Engineer: The target is the cyanophage baseplate Pam3 plug gp18 domain-containing protein from Gammaproteobacteria, or possibly one domain of it: MYKIKLKSMPYQEFHFTIRDCKLRVTLRYNSIGTQWFMDVYDVKKQKVIVQGAALVVGTPILWRSPTEYYFYLTDEEQLGLDPIFMDDLDSRCVLHVGLKSEVLDEAI

The starting binder is a nanobody: QVQLQESGGGLVQAGGSLRLSCVASGRIDSNYMEVWFRQAPGKERKFVAAILGGTPIYAESVKGRFTISRDNAKNTVHLQMNSLKPEDTAVYYCHSYNILTGERYWGKGTQVTVSS

Backbone model:
């Protein structure tokens, strides 16, 4: 999986490419609900993949979607704690992107 | 270095149940995904189930029949297999995958045979 560098900002947007998909990802902090949300847009297909996916540690995001990729949020302190503060994404919590085939295939 | 050992395989009649266990010796943390694969004679290994950070993932052919769970205190992963069918007959392999490093570890496998 690839690690995505994030910032302690309540709104951030970035682009990357995985398996020929060019993705625009938007992260939004909701200070009232103390939650982070993710939007994913496929630039080449001009298609919204998801809006408002909650960032939760240990849950593969977009796994049930018909994409080849998914996102995974880890807790660097190994406590399984979701990001509830704005600065959690710049330190304790790390966002990864990877291919579902890395799990589903026996390939090294 | 992680070493994996499967147990709990055997012969069972169709409709029966088995519980597989995979014990890890070595360091396992939340960056490891524990995966069950199976291989019928003369066929490719196929994904069965995985548990990633406590989230279970299942192949469509086993959804509703199989349940994967993890006992962190014992470094053990279980596969509860219910409503077994003859097509579930295979060697079942425990697999550990580090999602950060890409390191992969395999057990030696345990035979499951489902008679009609």
């Amino acid at each position: 999986m690839y690690k995505i560098k994030l910032k302690s900002m309540p709104y951030q947007e970035f682009h990357f490419t995985i398996r020929d998909c060019k993705l625009r990802v938007t992260l939004r902090y909701n200070s009232i609900g103390t939650q982070w949300f993710m939007d994913v847009y496929d630039v080449k297909k001009q298609k919204v993949i998801v809006q408002g996916a909650a960032l939760v540690v240990g849950t593969p995001i977009l796994w049930r979607s018909p994409t080849e990729y998914y996102f995974y949020l880890t807790d660097e302190e190994q406590l399984g704690l979701d990001p509830i503060f704005m600065d959690d994404l710049d330190s304790r919590c790390v966002l990864h992107v990877g291919l579902k085939s890395e799990v589903l295939d026996e390939a090294i | 270095q992680v070493q994996l050992q499967e147990s709990g395989g055997g012969l069972v009649q169709a409709g029966g149940s088995l519980r597989l266990s995979c014990v890890a010796s070595g360091r396992i943390d939340s960056n490891y995904m524990e995966v069950w694969f199976r291989q019928a004679p003369g066929k490719e290994r196929k994904f069965v189930a995985a548990i990633l950070g406590g989230t279970p993932i299942y192949a469509e052919s086993v959804k509703g029949r199989f349940t994967i769970s993890r006992d962190n205190a014992k470094n053990t992963v279980h596969l509860q297999m219910n409503s077994l069918k003859p097509e579930d007959t295979a060697v079942y392999y425990c697999h550990s995958y580090n999602i950060l490093t890409g390191e992969r570890y395999w057990g030696k496998g345990t035979q499951v045979t489902v008679s009609s």

Where do they meet?

Analyst: The site includes the target's strand residues Y70, Y72 and H96, loop residues P60 and W63, and a helix carrying E102, V103 and L104, followed by the acidic D105 and E106. Numbering is sequential along each chain, with no antibody scheme. All structures and outcomes here come from computation and await experimental testing.

Engineer: The first step combines D29F in the binder's CDR1 with Y97R in CDR3. What happens?

Analyst: D29 grazes target Q78, and Y97 rests against target E102. With both mutations, predicted binding is weaker, so the starting design remains our reference, the best so far. The variant has no reliable placement, and neither mutation can be singled out.

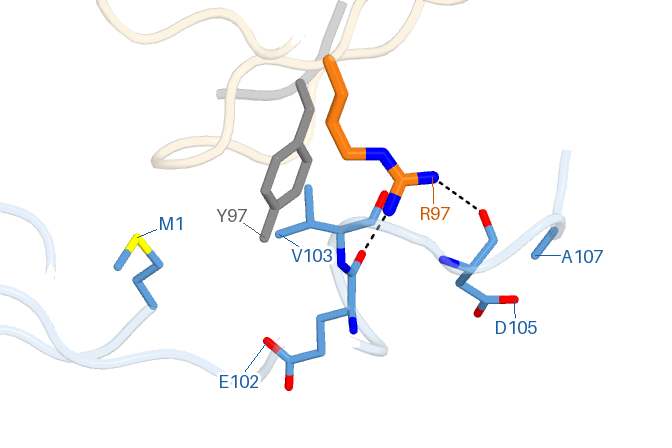
Y97R near target M1, E102 and V103, with the old side chain gray, the new one orange and target residues blue. These views use one predicted model apiece and draw its polar contacts as dashes; the description keeps to bonds found in a majority of the models.

Engineer: What about R104M in CDR3?

Analyst: R104 hydrogen-bonds to the backbone of target E102 and contacts target I108. Predicted binding becomes much weaker, with no dependable pose. Methionine lacks both the donor groups and the positive charge, which probably matter beside this acidic stretch.

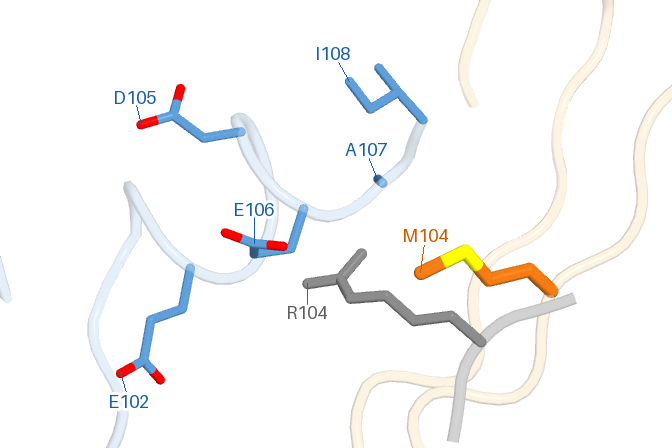
R104M beside target E102, E106 and I108.

Engineer: And L52R in CDR2?

Analyst: L52 lies against target P60, Y70 and Y72. Arginine weakens predicted binding. Its contacts are uncertain, but a charge is plausibly costly to bury among those rings.

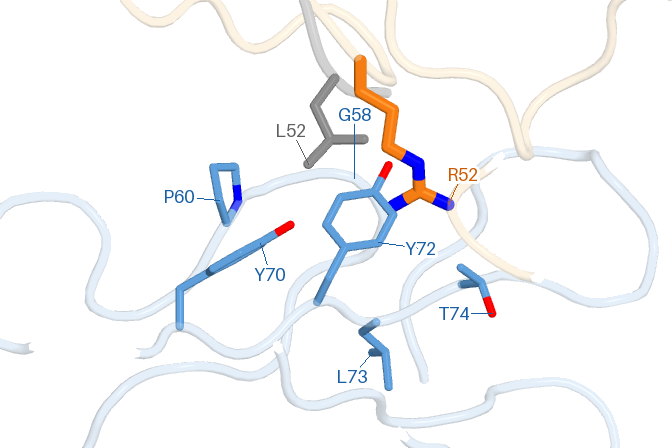
L52R laid onto the earlier pose, near target P60, Y70 and Y72.

Engineer: What does I57L do in the same loop?

Analyst: I57 touches target W63. Predicted binding is stronger with leucine, and this becomes the reference. L57 still meets W63, while binder Y97 loses target E102 and binder R104 loses target I108. Leucine's branching may suit the indole better, though the contacts alone don't explain the gain.

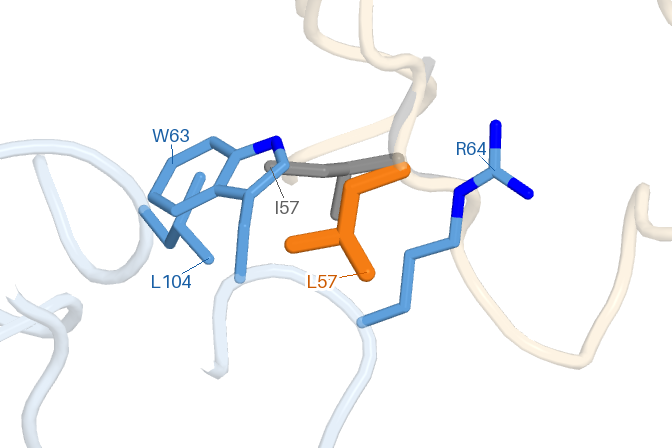
I57L near target W63 and R64, with the old binder laid onto the new pose.

Engineer: How do S30N and M33I fare together in CDR1?

Analyst: The backbone of S30 hydrogen-bonds to target Y72, and M33 contacts target W63 and V103. The pair strengthens predicted binding and is carried forward. Those contacts persist. Binder F37 gains contact with target L104, while binder N31 loses its hydrogen bond to Y72 and binder L100 leaves target T74. The less flexible isoleucine might fit more snugly, but either mutation could be responsible.

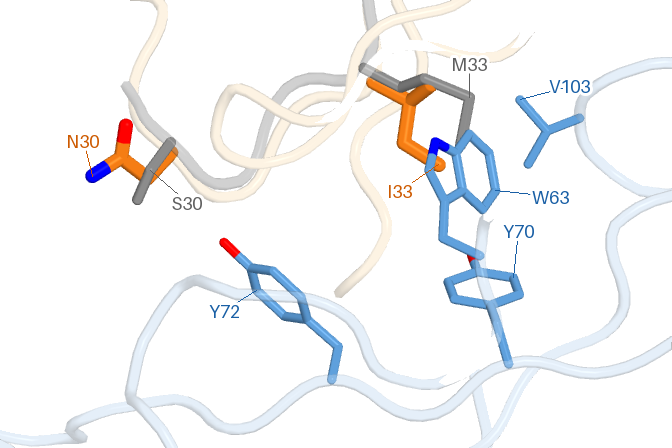
S30N and M33I with target W63, Y70, Y72 and V103.

Engineer: What comes of G102E in CDR3?

Analyst: G102 has no lasting contact with the target. Predicted binding is about the same, so glycine stays. The new glutamate hydrogen-bonds to the backbone of target M1 but sits near the target's own E102, so repulsion may cancel the benefit.

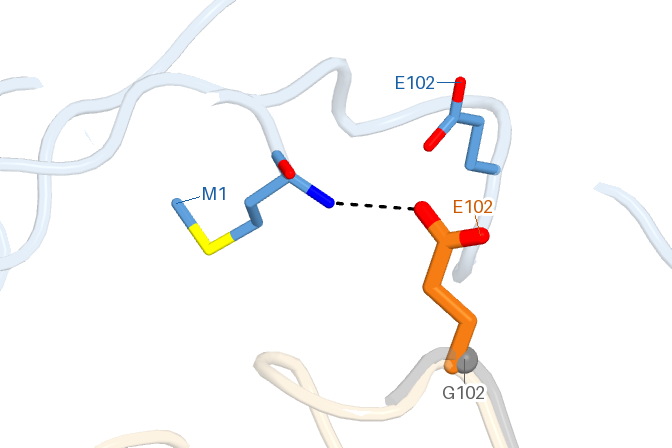
Binder G102E with target M1 and E102.

Engineer: And V35E in CDR1 with G53A in CDR2?

Analyst: V35 brushes target V103, and G53 brushes target G58. This variant is predicted to bind much more weakly and has no trustworthy pose. A charge near a hydrophobic surface could be the cause, as could the loss of glycine's flexibility.

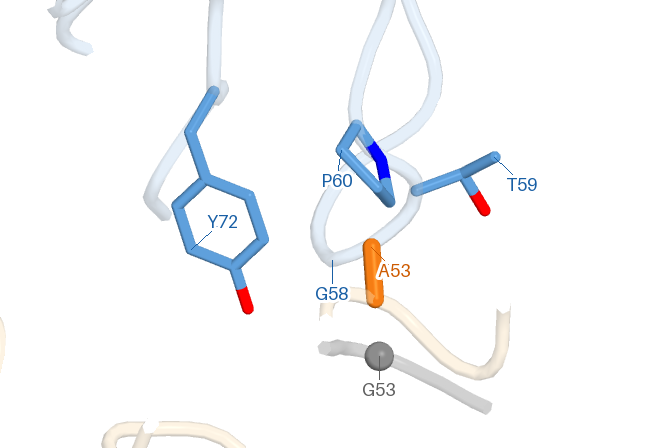
G53A laid onto the earlier pose, near target G58, P60 and Y72.

Engineer: What does G53A do alone?

Analyst: Starting from the same light contact with target G58, it leaves predicted binding essentially unchanged and isn't kept. A53 skims target G58, P60 and Y72. Binder L100 and W106 pick up target T74 and I108, respectively, while binder T55 loses P60. Since alanine is tolerated, V35E probably drove the previous loss.

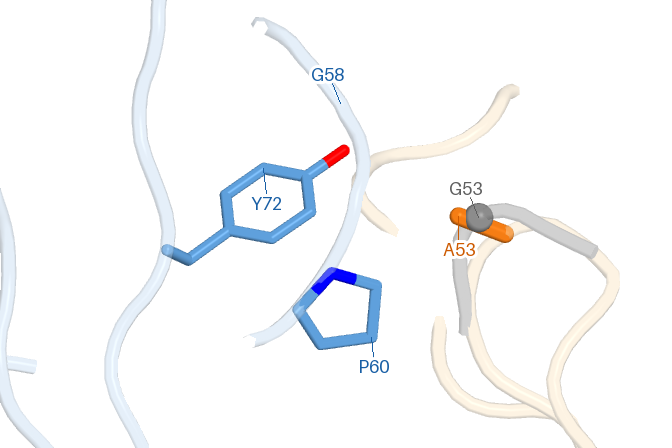
G53A beside target G58, P60 and Y72.

Engineer: How about R104K?

Analyst: In the reference, R104 donates its hydrogen bond to the backbone of target E102. Predicted binding holds level with lysine, and arginine stays. K104 trades that bond for contact and a salt bridge with target E106. Taken with R104M, this suggests the position needs a positive hydrogen-bond donor more than one particular partner.

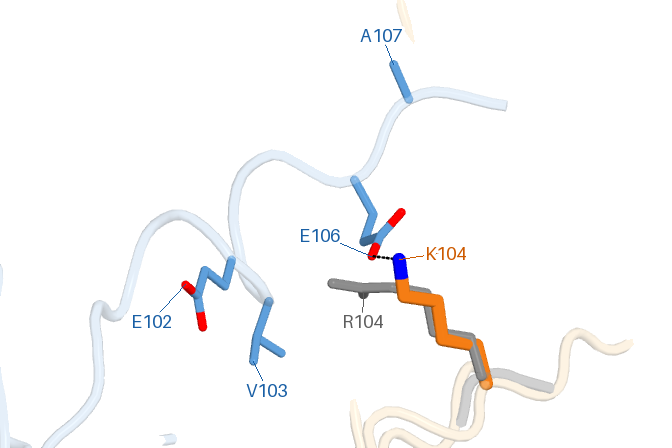
R104K near target E102 and E106.

Engineer: The next step pairs N30F with L57Y. What follows?

Analyst: N30 has the backbone hydrogen bond to target Y72, and L57 sits against target W63. Much weaker binding is predicted, in a different pose. F30 only grazes target W63 and R64, and Y57 meets target L104. One or both rings may be too bulky for the earlier arrangement.

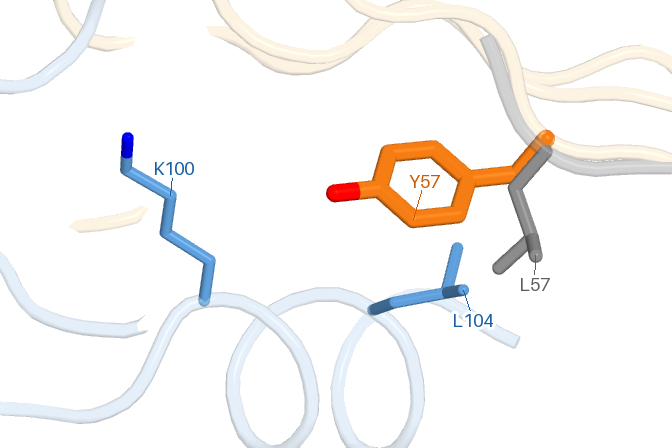
L57Y near target K100 and L104, with the old binder laid onto the new pose.

Engineer: And P56L in CDR2 with Y97R?

Analyst: P56 lightly touches target W63 and R64, and Y97 now lies against target V103. Predicted binding is far weaker. L56 keeps the light contacts, while R97 hydrogen-bonds to the backbone of target E102 and forms a salt bridge with target E106. Binder N31 and L100 regain target Y72 and T74, but binder N30 loses its bond to Y72, and binder L52 loses target W63 and Y70. The new polar contacts may not repay the lost packing. Y97R is a suspect in both its variants, though neither isolates it.

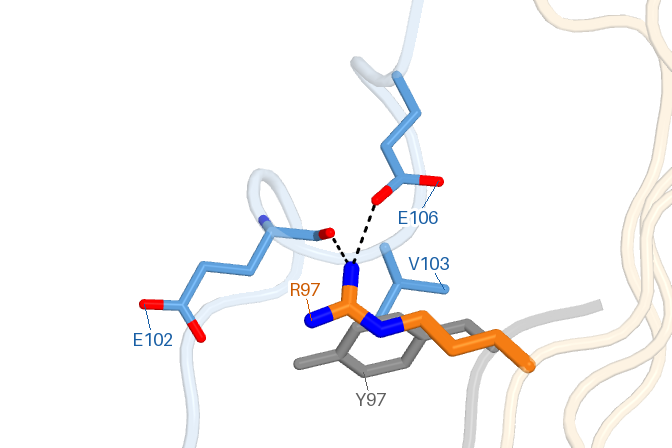
Y97R with target E102, V103 and E106.

Engineer: What happens with L100P in CDR3?

Analyst: L100 leans on target H96. Proline gives stronger predicted binding and joins the reference. P100 itself only skims target K3 and H96, but other binder residues gain contacts: N31 with target T74, Y97 with target M1, and I99 with target H96. Proline may hold the loop in a shape that presents its neighbors better.

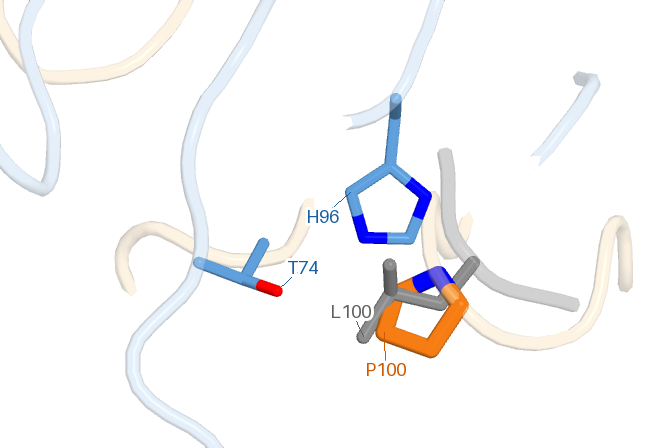
L100P beside target T74 and H96.

Engineer: What does G102E do on this reference?

Analyst: G102 again has no steady partner. There is little change in predicted binding, and the mutation is left out. The glutamate brushes target M1. Binder P100 gains a backbone hydrogen bond to target K3 and contact with target E76, while binder I33 loses target W63 and binder Y97 loses M1. These shifts may offset one another.

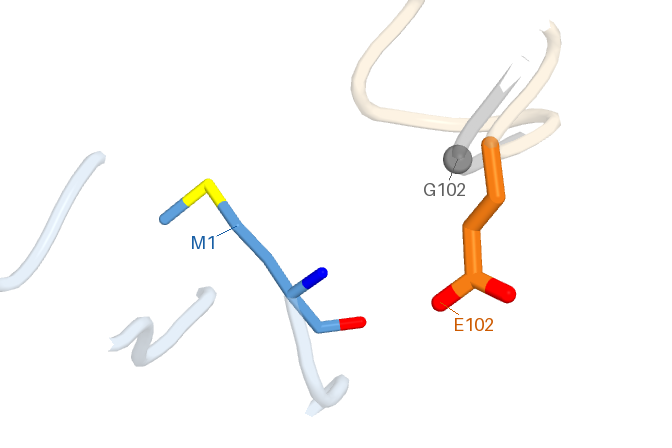
Binder G102E near target M1.

Engineer: And I33P with P56R?

Analyst: I33 nestles against target W63, Y70 and V103, while P56 just reaches target W63 and R64. Predicted binding weakens sharply, and no convincing pose emerges. Proline could distort the backbone at 33, or arginine could repel target R64. This step can't separate the two.

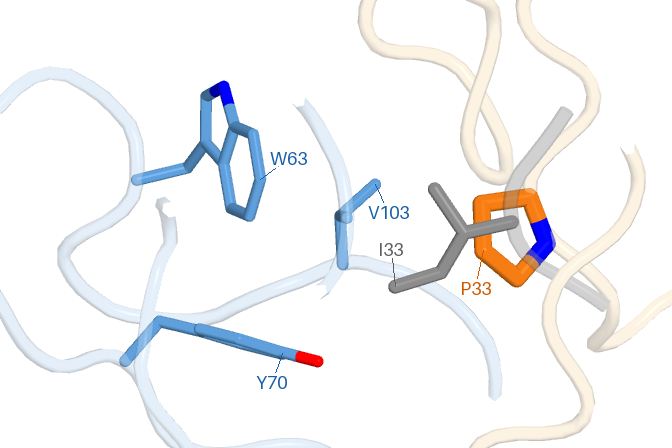
I33P among target W63, Y70 and V103.

Engineer: What about Y97F?

Analyst: Y97 contacts target M1 and V103. Predicted binding is comparable, so tyrosine remains. F97 keeps both contacts, suggesting that the ring does the work and the hydroxyl is dispensable.

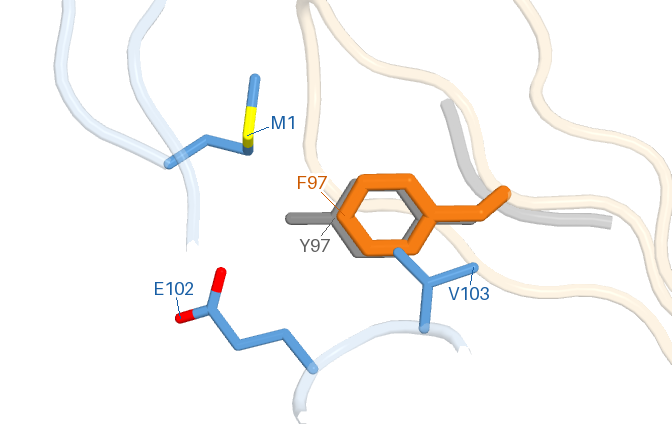
Y97F with target M1, E102 and V103.

Engineer: And Y97F together with N31D in CDR1?

Analyst: N31 rests on target T74, and Y97 on target M1 and V103. The pair makes no clear difference to predicted binding and isn't adopted. D31 instead contacts and hydrogen-bonds to target Y72, while F97 keeps the ring's partners. It looks like an even exchange.

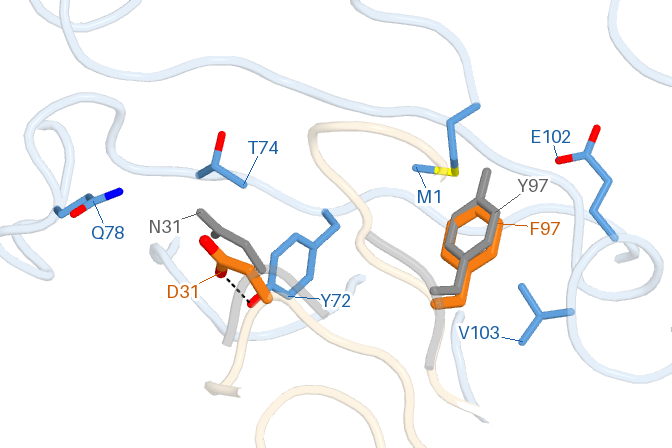
N31D and Y97F with target M1, Y72, T74 and V103.

Engineer: What does R27T do in CDR1?

Analyst: R27 makes only glancing contact with target Q78. Predicted binding stays about where it is, and the reference stands. T27 has no steady target contact, so this position seems peripheral.

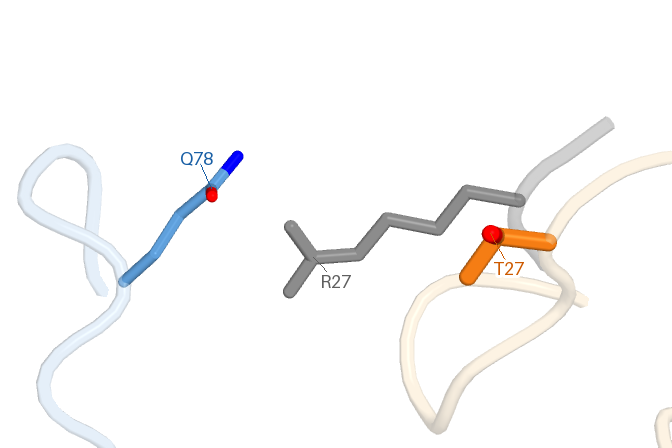
R27T near target Q78.

Engineer: Which design is best overall?

Analyst: The one carrying S30N, M33I, I57L and L100P. Its predicted binding is much stronger than the starting design's, with moderate confidence in the modelled interface. Its sequence is: QVQLQESGGGLVQAGGSLRLSCVASGRIDNNYIEVWFRQAPGKERKFVAAILGGTPLYAESVKGRFTISRDNAKNTVHLQMNSLKPEDTAVYYCHSYNIPTGERYWGKGTQVTVSS

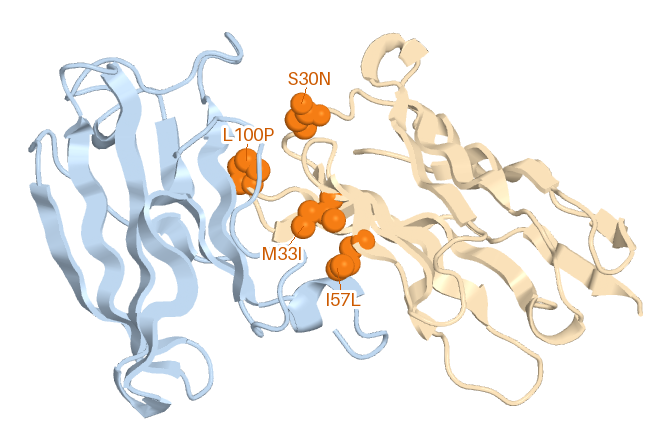
The final complex, with the target pale blue, the binder pale orange and side chains that differ from the start as orange spheres.

Engineer: What does this target want from a binder?

Analyst: The predictions favor aliphatic side chains at binder positions 33, 52 and 57, gathered around target W63 and the nearby rings, with leucine preferred to isoleucine at 57. Framework F37 and F47 cover target L104, binder I99 meets target M1, Y72 and H96, and the backbones of binder N30 and T55 hydrogen-bond to target Y72 and W63. In CDR3, the predictions favor an aromatic ring at 97, proline at 100, and arginine or lysine at 104, facing the target's acidic end.

They argue against arginine at binder position 52, methionine at 104 and probably glutamate at 35. Arginine at 97 is suspect, as are the pairs N30F with L57Y and I33P with P56R, though individual effects remain unresolved. A new hydrogen bond or salt bridge doesn't ensure stronger predicted binding, and preserving the hydrophobic contacts appears to matter more.